Engineer: The target is a bacterial DUF465 domain-containing protein: MATLARSCVLLIPPTAKQEDATMQSAHLTALEAKHATLDRQISVETHRPAPDQSLLSSLKKRKLQVKQEISSL

The starting antibody Fv, numbered sequentially along each chain, is: VH: QVQLVQSGAEVKKPGSSVKVSCKASGYTFTDYVIHWVRQAPGQGLEWIGVINGHFGKTAYNQKFKGRATITADKSTSTAYMELSSLRSEDTAVYYCARPDDELLEDIHPMGVWGQGTLVTVSS VL: QIQLTQSPSSLSASVGDRVTITCSASSSINYIYWYQQKPGKAPKAWIYKTSNLQSGVPSRFSGSGSGTDYTLTISSLQPEDFATYYCQQDSSDPYTFGGGTKVEIK

Predicted complex (target, then binder):
Amino acid sequence: MATLARSCVLLIPPTAKQEDATMQSAHLTALEAKHATLDRQISVETHRPAPDQSLLSSLKKRKLQVKQEISSL
Amino acid sequence: QVQLVQSGAEVKKPGSSVKVSCKASGYTFTDYVIHWVRQAPGQGLEWIGVINGHFGKTAYNQKFKGRATITADKSTSTAYMELSSLRSEDTAVYYCARPDDELLEDIHPMGVWGQGTLVTVSS
Amino acid sequence: QIQLTQSPSSLSASVGDRVTITCSASSSINYIYWYQQKPGKAPKAWIYKTSNLQSGVPSRFSGSGSGTDYTLTISSLQPEDFATYYCQQDSSDPYTFGGGTKVEIK
Repeated sequence: MATLARSCVLLIPPTAKQEDATMQSAHLTALEAKHATLDRQISVETHRPAPDQSLLSSLKKRKLQVKQEISSL
Repeated sequence: QVQLVQSGAEVKKPGSSVKVSCKASGYTFTDYVIHWVRQAPGQGLEWIGVINGHFGKTAYNQKFKGRATITADKSTSTAYMELSSLRSEDTAVYYCARPDDELLEDIHPMGVWGQGTLVTVSS
Repeated sequence: QIQLTQSPSSLSASVGDRVTITCSASSSINYIYWYQQKPGKAPKAWIYKTSNLQSGVPSRFSGSGSGTDYTLTISSLQPEDFATYYCQQDSSDPYTFGGGTKVEIK
């Protein structure tokens, strides 16, 4: 959602001399790793003989939160 | 048990390069990023950069951009940090570290540390 | 980049003393993280997201703060607490650490 727009709109207008090339890299790198890990764990739990539905719900909610945070960068 | 084991101490001359290794065990290597941090003798901690071993994606402290190269080898569960054009002020203990996060909760961005690798740069 | 200034840089204290360490950020951050480091050892994660103790950290430790001003407090100093403590931020690239606070035996 609008987190990219929030960062751009609220702090530094696009026409300013933008010098922050590092603003997204470390945090984005960590978030992408979390997203991939959650995706894999959802798959593991889904394929268990008796999946824990409460755990699956929590994992999917967390994965969505991480994806939203990635989109906001 | 989760472990990060680093390569041994090195003595280097100015202008040369060093490559420090960090072998991970006890967890799925590609599930966590690896950070690199250094500490000059008697001084504080300085973040160098991070790698996502799953995608090979990196981010660097701009201070080291152009000199530091962080890589990972999934097949050996090993991360590497190479620092080129060494100077005496690069003398430091170099650490690798990974997050101590749980699956559903972020805990600490650098909760598990390697033992450190002393790199000495002297003529 | 965001600078973290720790105060004091060093202190001498006796067992049983209350110790307070401050960490000031040059601009607002979301969370502070704390490390304990003993000589010759790697740093240990100590407090996460400002106020939460890592597993195994004694309850005499606490963290607090918001915005630019953060503290680590030891309510009754014990012999094993003599170490250097570092704060760290991950709100902006590059990640930065405070300069450290060395807690020594009086």

Analyst: All structures and outcomes here are computed predictions, with no experiment to confirm them.

Engineer: Does binding rise after heavy T28I?

Analyst: Yes, it is predicted to rise. In CDR-H1, threonine only grazes target R40, whereas isoleucine packs against it. The larger side chain may reach the arginine more easily. T28I joins the baseline.

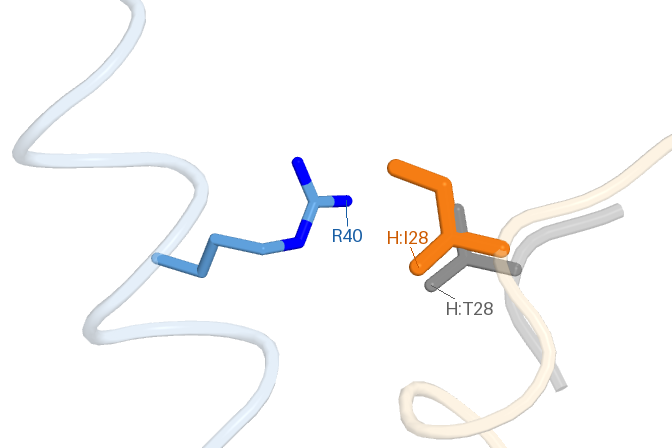
Heavy T28I is shown beside target R40, with the old side chain gray, the new one orange and the target blue. Dashes in these pictures mark polar contacts in a single prediction; the discussion ignores those that don't recur across predictions.

Engineer: Is heavy N52V a better binder, a worse one, or equivalent?

Analyst: A far worse binder, as modelled. This CDR-H2 asparagine rests against target A33, and with valine the antibody has no reliable placement. Perhaps the site needs asparagine's shape or polar amide, but there are no new contacts to judge by. N52 stays.

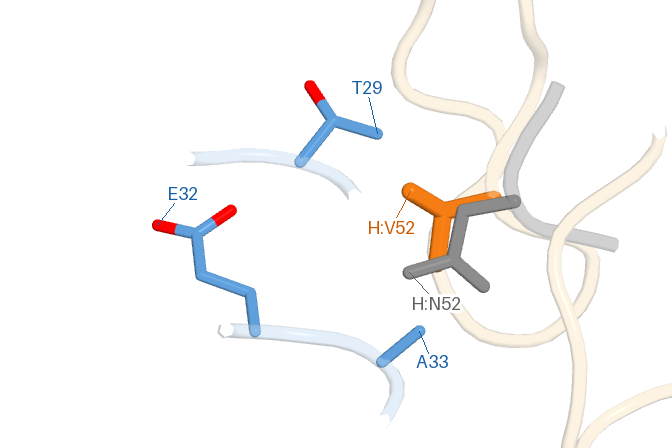
Heavy N52V is shown with target T29, E32 and A33.

Engineer: Is the heavy D101I variant stronger or weaker than the baseline?

Analyst: It is predicted to be weaker. Aspartate in CDR-H3 forms a salt bridge with target K34, while isoleucine merely brushes that lysine. Light D93 gains a contact with target M23, but this apparently cannot replace the charge pair. D101 stays.

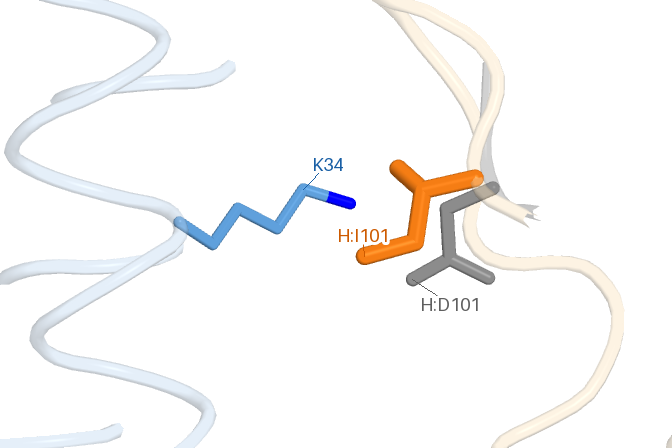
Heavy D101I is shown with target K34.

Engineer: Suppose someone swaps in heavy V50W. Is that an upgrade?

Analyst: No, a large predicted downgrade. The CDR-H2 valine sits against target A26 and T29, and the tryptophan variant finds no convincing binding position. Its double ring is probably too bulky for a spot so close to the target helix. The baseline is unchanged.

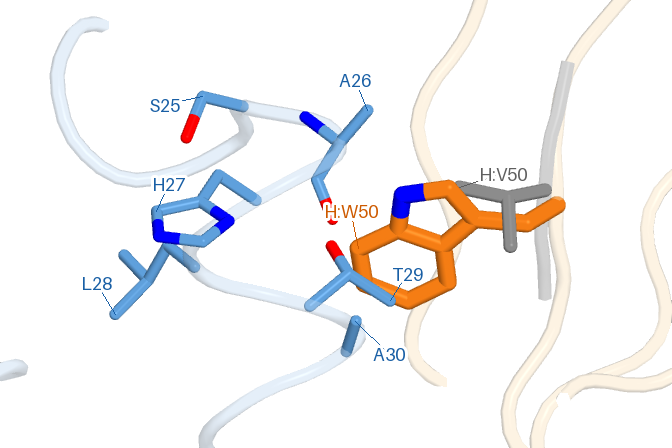
Heavy V50W is overlaid on the baseline pose, with target residues S25 through A30.

Engineer: How does heavy D31N affect recognition of the target?

Analyst: Predicted recognition suffers badly. Both residues at this CDR-H1 position lie against target T37 and make a backbone hydrogen bond to it. However, aspartate's salt bridge with target R40 becomes a hydrogen bond with asparagine. Since the shapes are so similar, the lost charge is the likely cause. D31 stays.

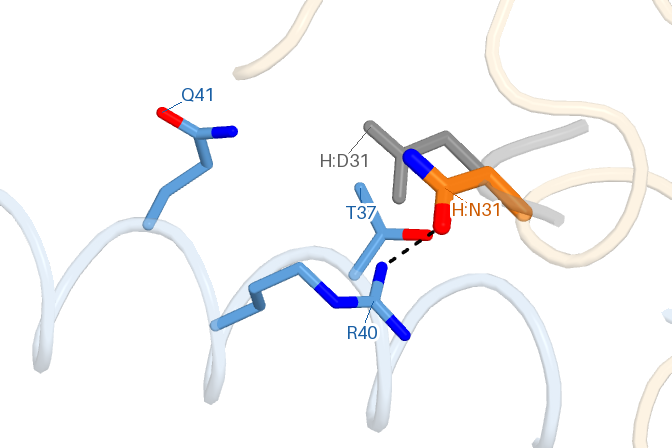
Heavy D31N is shown with target T37, R40 and Q41.

Engineer: What verdict would you give heavy L103M?

Analyst: Neutral; computed binding is about flat. The CDR-H3 leucine contacts target Q41 and L59. Methionine keeps both and also reaches target L55, without a clear benefit. Either hydrophobic side chain seems to suit this patch, and the baseline keeps leucine.

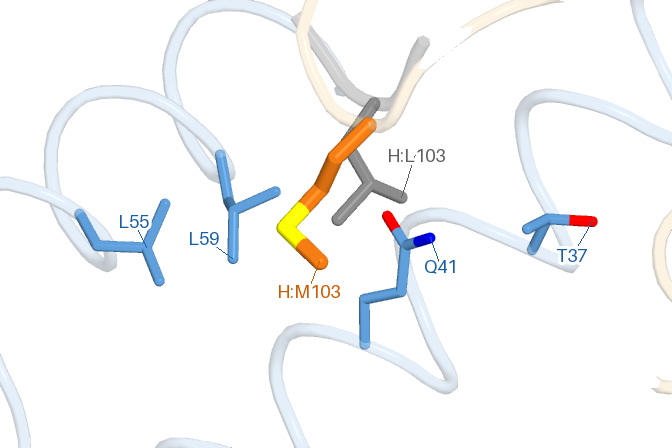
Heavy L103M is shown with target T37, Q41, L55 and L59.

Engineer: Does binding go up with heavy V50I?

Analyst: Yes, modelled binding goes up. Isoleucine preserves valine's contacts with target A26 and T29 and adds target A30. One extra carbon plausibly fills a small gap that cannot hold tryptophan. V50I is carried forward with T28I.

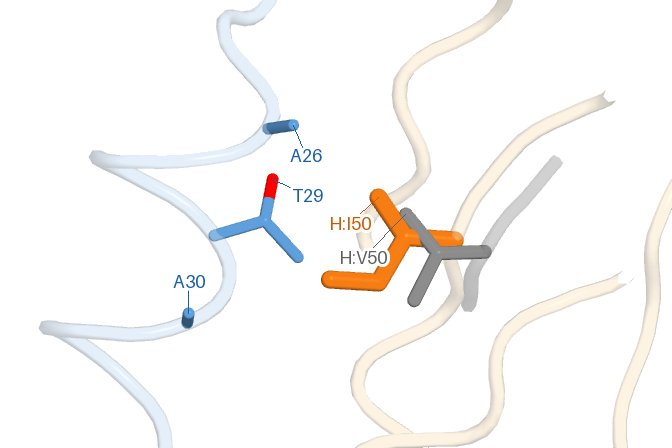
Heavy V50I is shown with target A26, T29 and A30.

Engineer: How do you rate heavy A59S: better, worse, or equivalent?

Analyst: Worse, by prediction. In the baseline, this CDR-H2 alanine touches target Q24 and S25, while serine meets target S25 and A26. Its hydroxyl may be partly buried without a hydrogen bond to repay the loss of water. A59 stays.

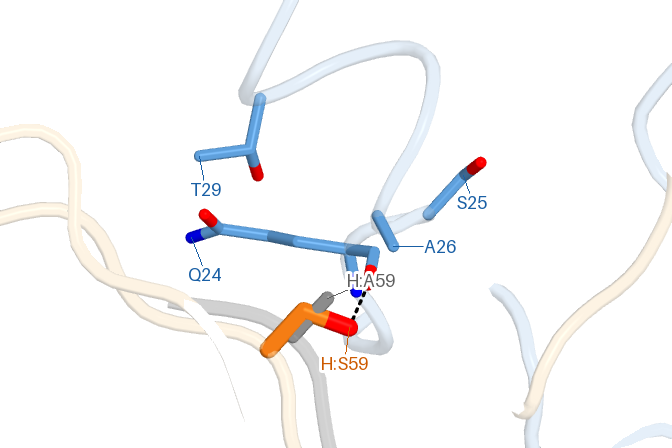
Heavy A59S is shown with target Q24, S25, A26 and T29.

Engineer: Which describes light S28M, a stronger binder or a weaker one?

Analyst: Neither; it is expected to bind about equally. Serine at this CDR-L1 position makes no consistent contact with the target, nor does methionine, which probably explains the indifference. The substitution is not kept.

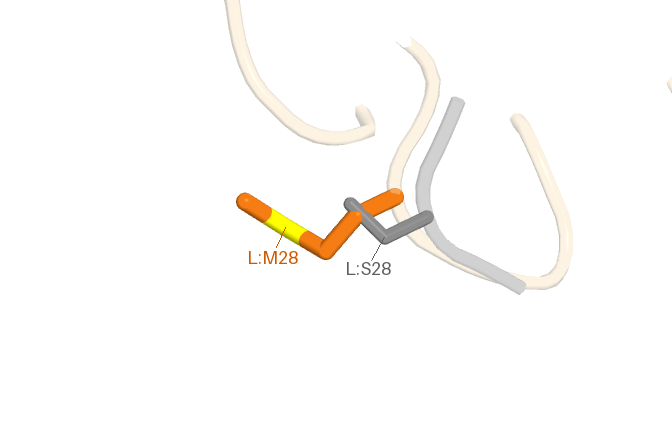
Light S28M is shown with no target residue close enough to draw.

Engineer: Would swapping in heavy I51L be an upgrade?

Analyst: Yes, a predicted upgrade. Isoleucine and leucine both only skim target T29, so the contacts do not explain the gain. The different branching might adjust how CDR-H2 sits, but that is conjecture. I51L joins T28I and V50I in the baseline.

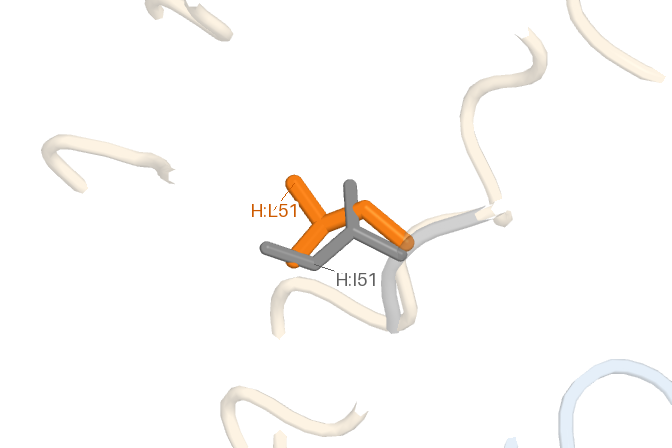
Heavy I51L is shown with no target residue close enough to draw.

Engineer: Could you help me understand what heavy I28H does to recognition?

Analyst: Modelled recognition looks essentially the same. In the current baseline, isoleucine makes only glancing contact with target R40, and histidine lies more fully against it. Closer contact brings no clear gain, so packing on that arginine may not wholly explain the advantage over threonine. I28 stays.

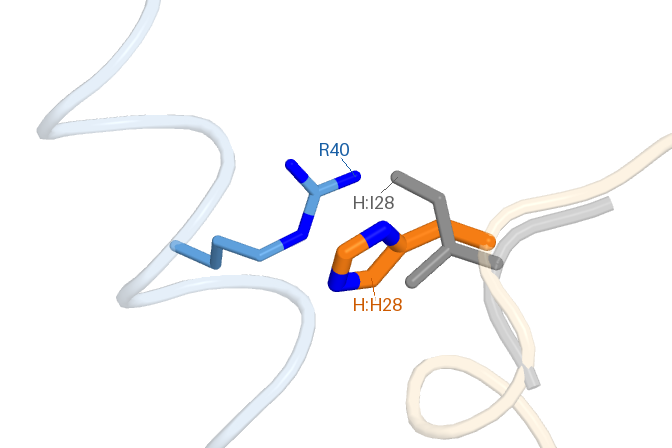
Heavy I28H is shown with target R40.

Engineer: What is your verdict on heavy V33F?

Analyst: Very unfavourable; predicted binding drops sharply. This CDR-H1 valine nestles against target T29, and with phenylalanine no dependable arrangement of the complex emerges. The ring likely needs more room than the helix face allows. V33 stays.

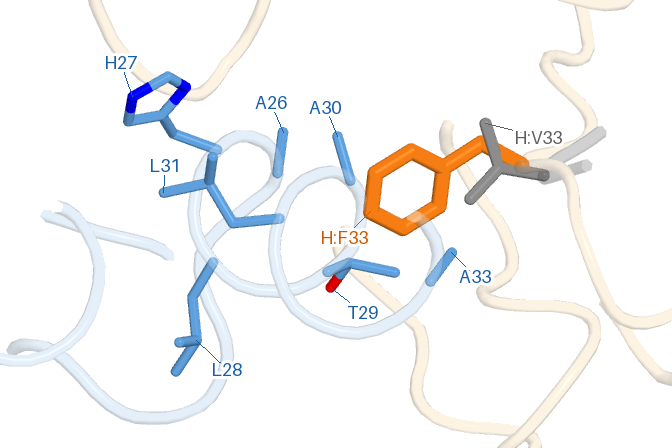
Heavy V33F is overlaid on the baseline pose, with target residues including T29, A30 and A33.

Engineer: Does binding rise after heavy L104Y?

Analyst: No, it is predicted to fall. The CDR-H3 leucine fits against target S58, L59 and R62. Tyrosine keeps S58 and reaches target L55 but loses the other two, and neighbouring heavy L103 loses its contact with target L38. The larger, rigid ring may displace this stretch of the loop. L104 stays.

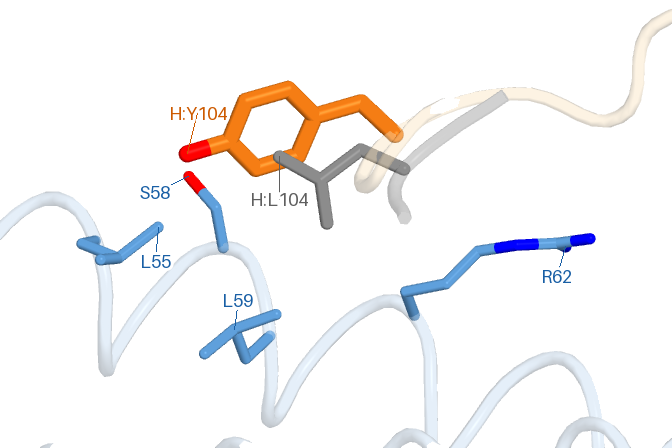
Heavy L104Y is shown with target L55, S58, L59 and R62.

Engineer: Is heavy D31Q better, worse, or equivalent?

Analyst: A worse binder, as computed. Glutamine retains the packing and backbone hydrogen bond with target T37, but the salt bridge to target R40 disappears, as does the contact between heavy H54 and target A36. Both neutral amides fall short of aspartate, again pointing to charge, though the contacts do not explain why asparagine costs more. D31 stays.

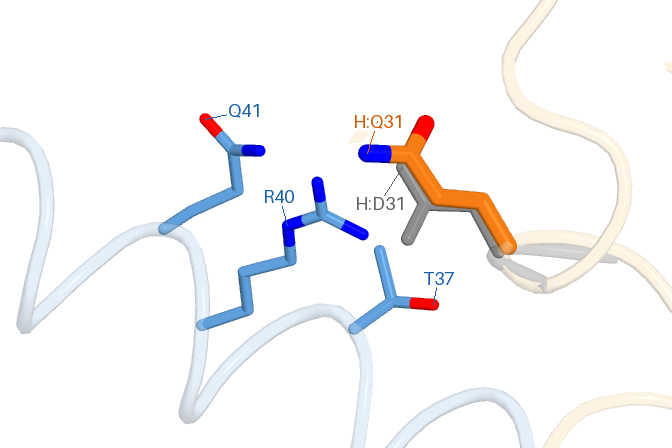
Heavy D31Q is shown with target T37, R40 and Q41.

Engineer: Is heavy V33W stronger or weaker than the baseline?

Analyst: Far weaker, in the prediction. Where valine sits against target T29, tryptophan leaves the antibody without a trustworthy placement. Phenylalanine does the same, which suggests a size limit here. V33 stays.

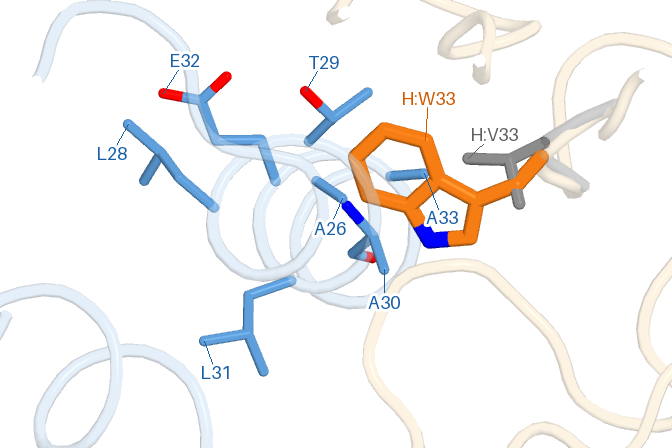
Heavy V33W is overlaid on the baseline pose, with target residues including T29, A30 and A33.

Engineer: Which design comes out best overall?

Analyst: Heavy T28I+V50I+I51L, which has a confidently modelled interface and is predicted to bind far better than the start: VH: QVQLVQSGAEVKKPGSSVKVSCKASGYIFTDYVIHWVRQAPGQGLEWIGILNGHFGKTAYNQKFKGRATITADKSTSTAYMELSSLRSEDTAVYYCARPDDELLEDIHPMGVWGQGTLVTVSS VL: QIQLTQSPSSLSASVGDRVTITCSASSSINYIYWYQQKPGKAPKAWIYKTSNLQSGVPSRFSGSGSGTDYTLTISSLQPEDFATYYCQQDSSDPYTFGGGTKVEIK

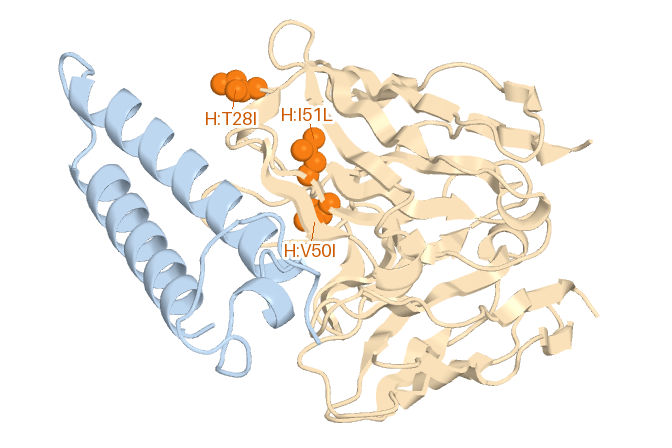
The whole final complex is shown with the target pale blue, the binder pale orange and the side chains that differ from the start as orange spheres.

Engineer: What does this target want from a binder?

Analyst: The predictions favour acidic side chains facing its basic ones: heavy D31 against target R40, and heavy D101 against target K34. Heavy D106 also pairs with target K34 and R62, and heavy K57 with target E32, while light D93 and Y95 meet target A26, though no variant tests these.

Along the target helix from A26 to A33, they favour closely fitting heavy-chain residues: valine at 33, isoleucine at 50 and asparagine at 52, with alanine at 59 beside target S25. Around target L59, they favour non-aromatic hydrophobic side chains, with leucine or methionine at heavy 103 and leucine at heavy 104. At the margins, leucine is preferred at heavy 51, and isoleucine or histidine serves at heavy 28.

They argue against neutralising heavy D31 or D101, putting valine at heavy 52 or serine at heavy 59, and placing aromatic rings at heavy 104 or, above all, heavy 33 and 50.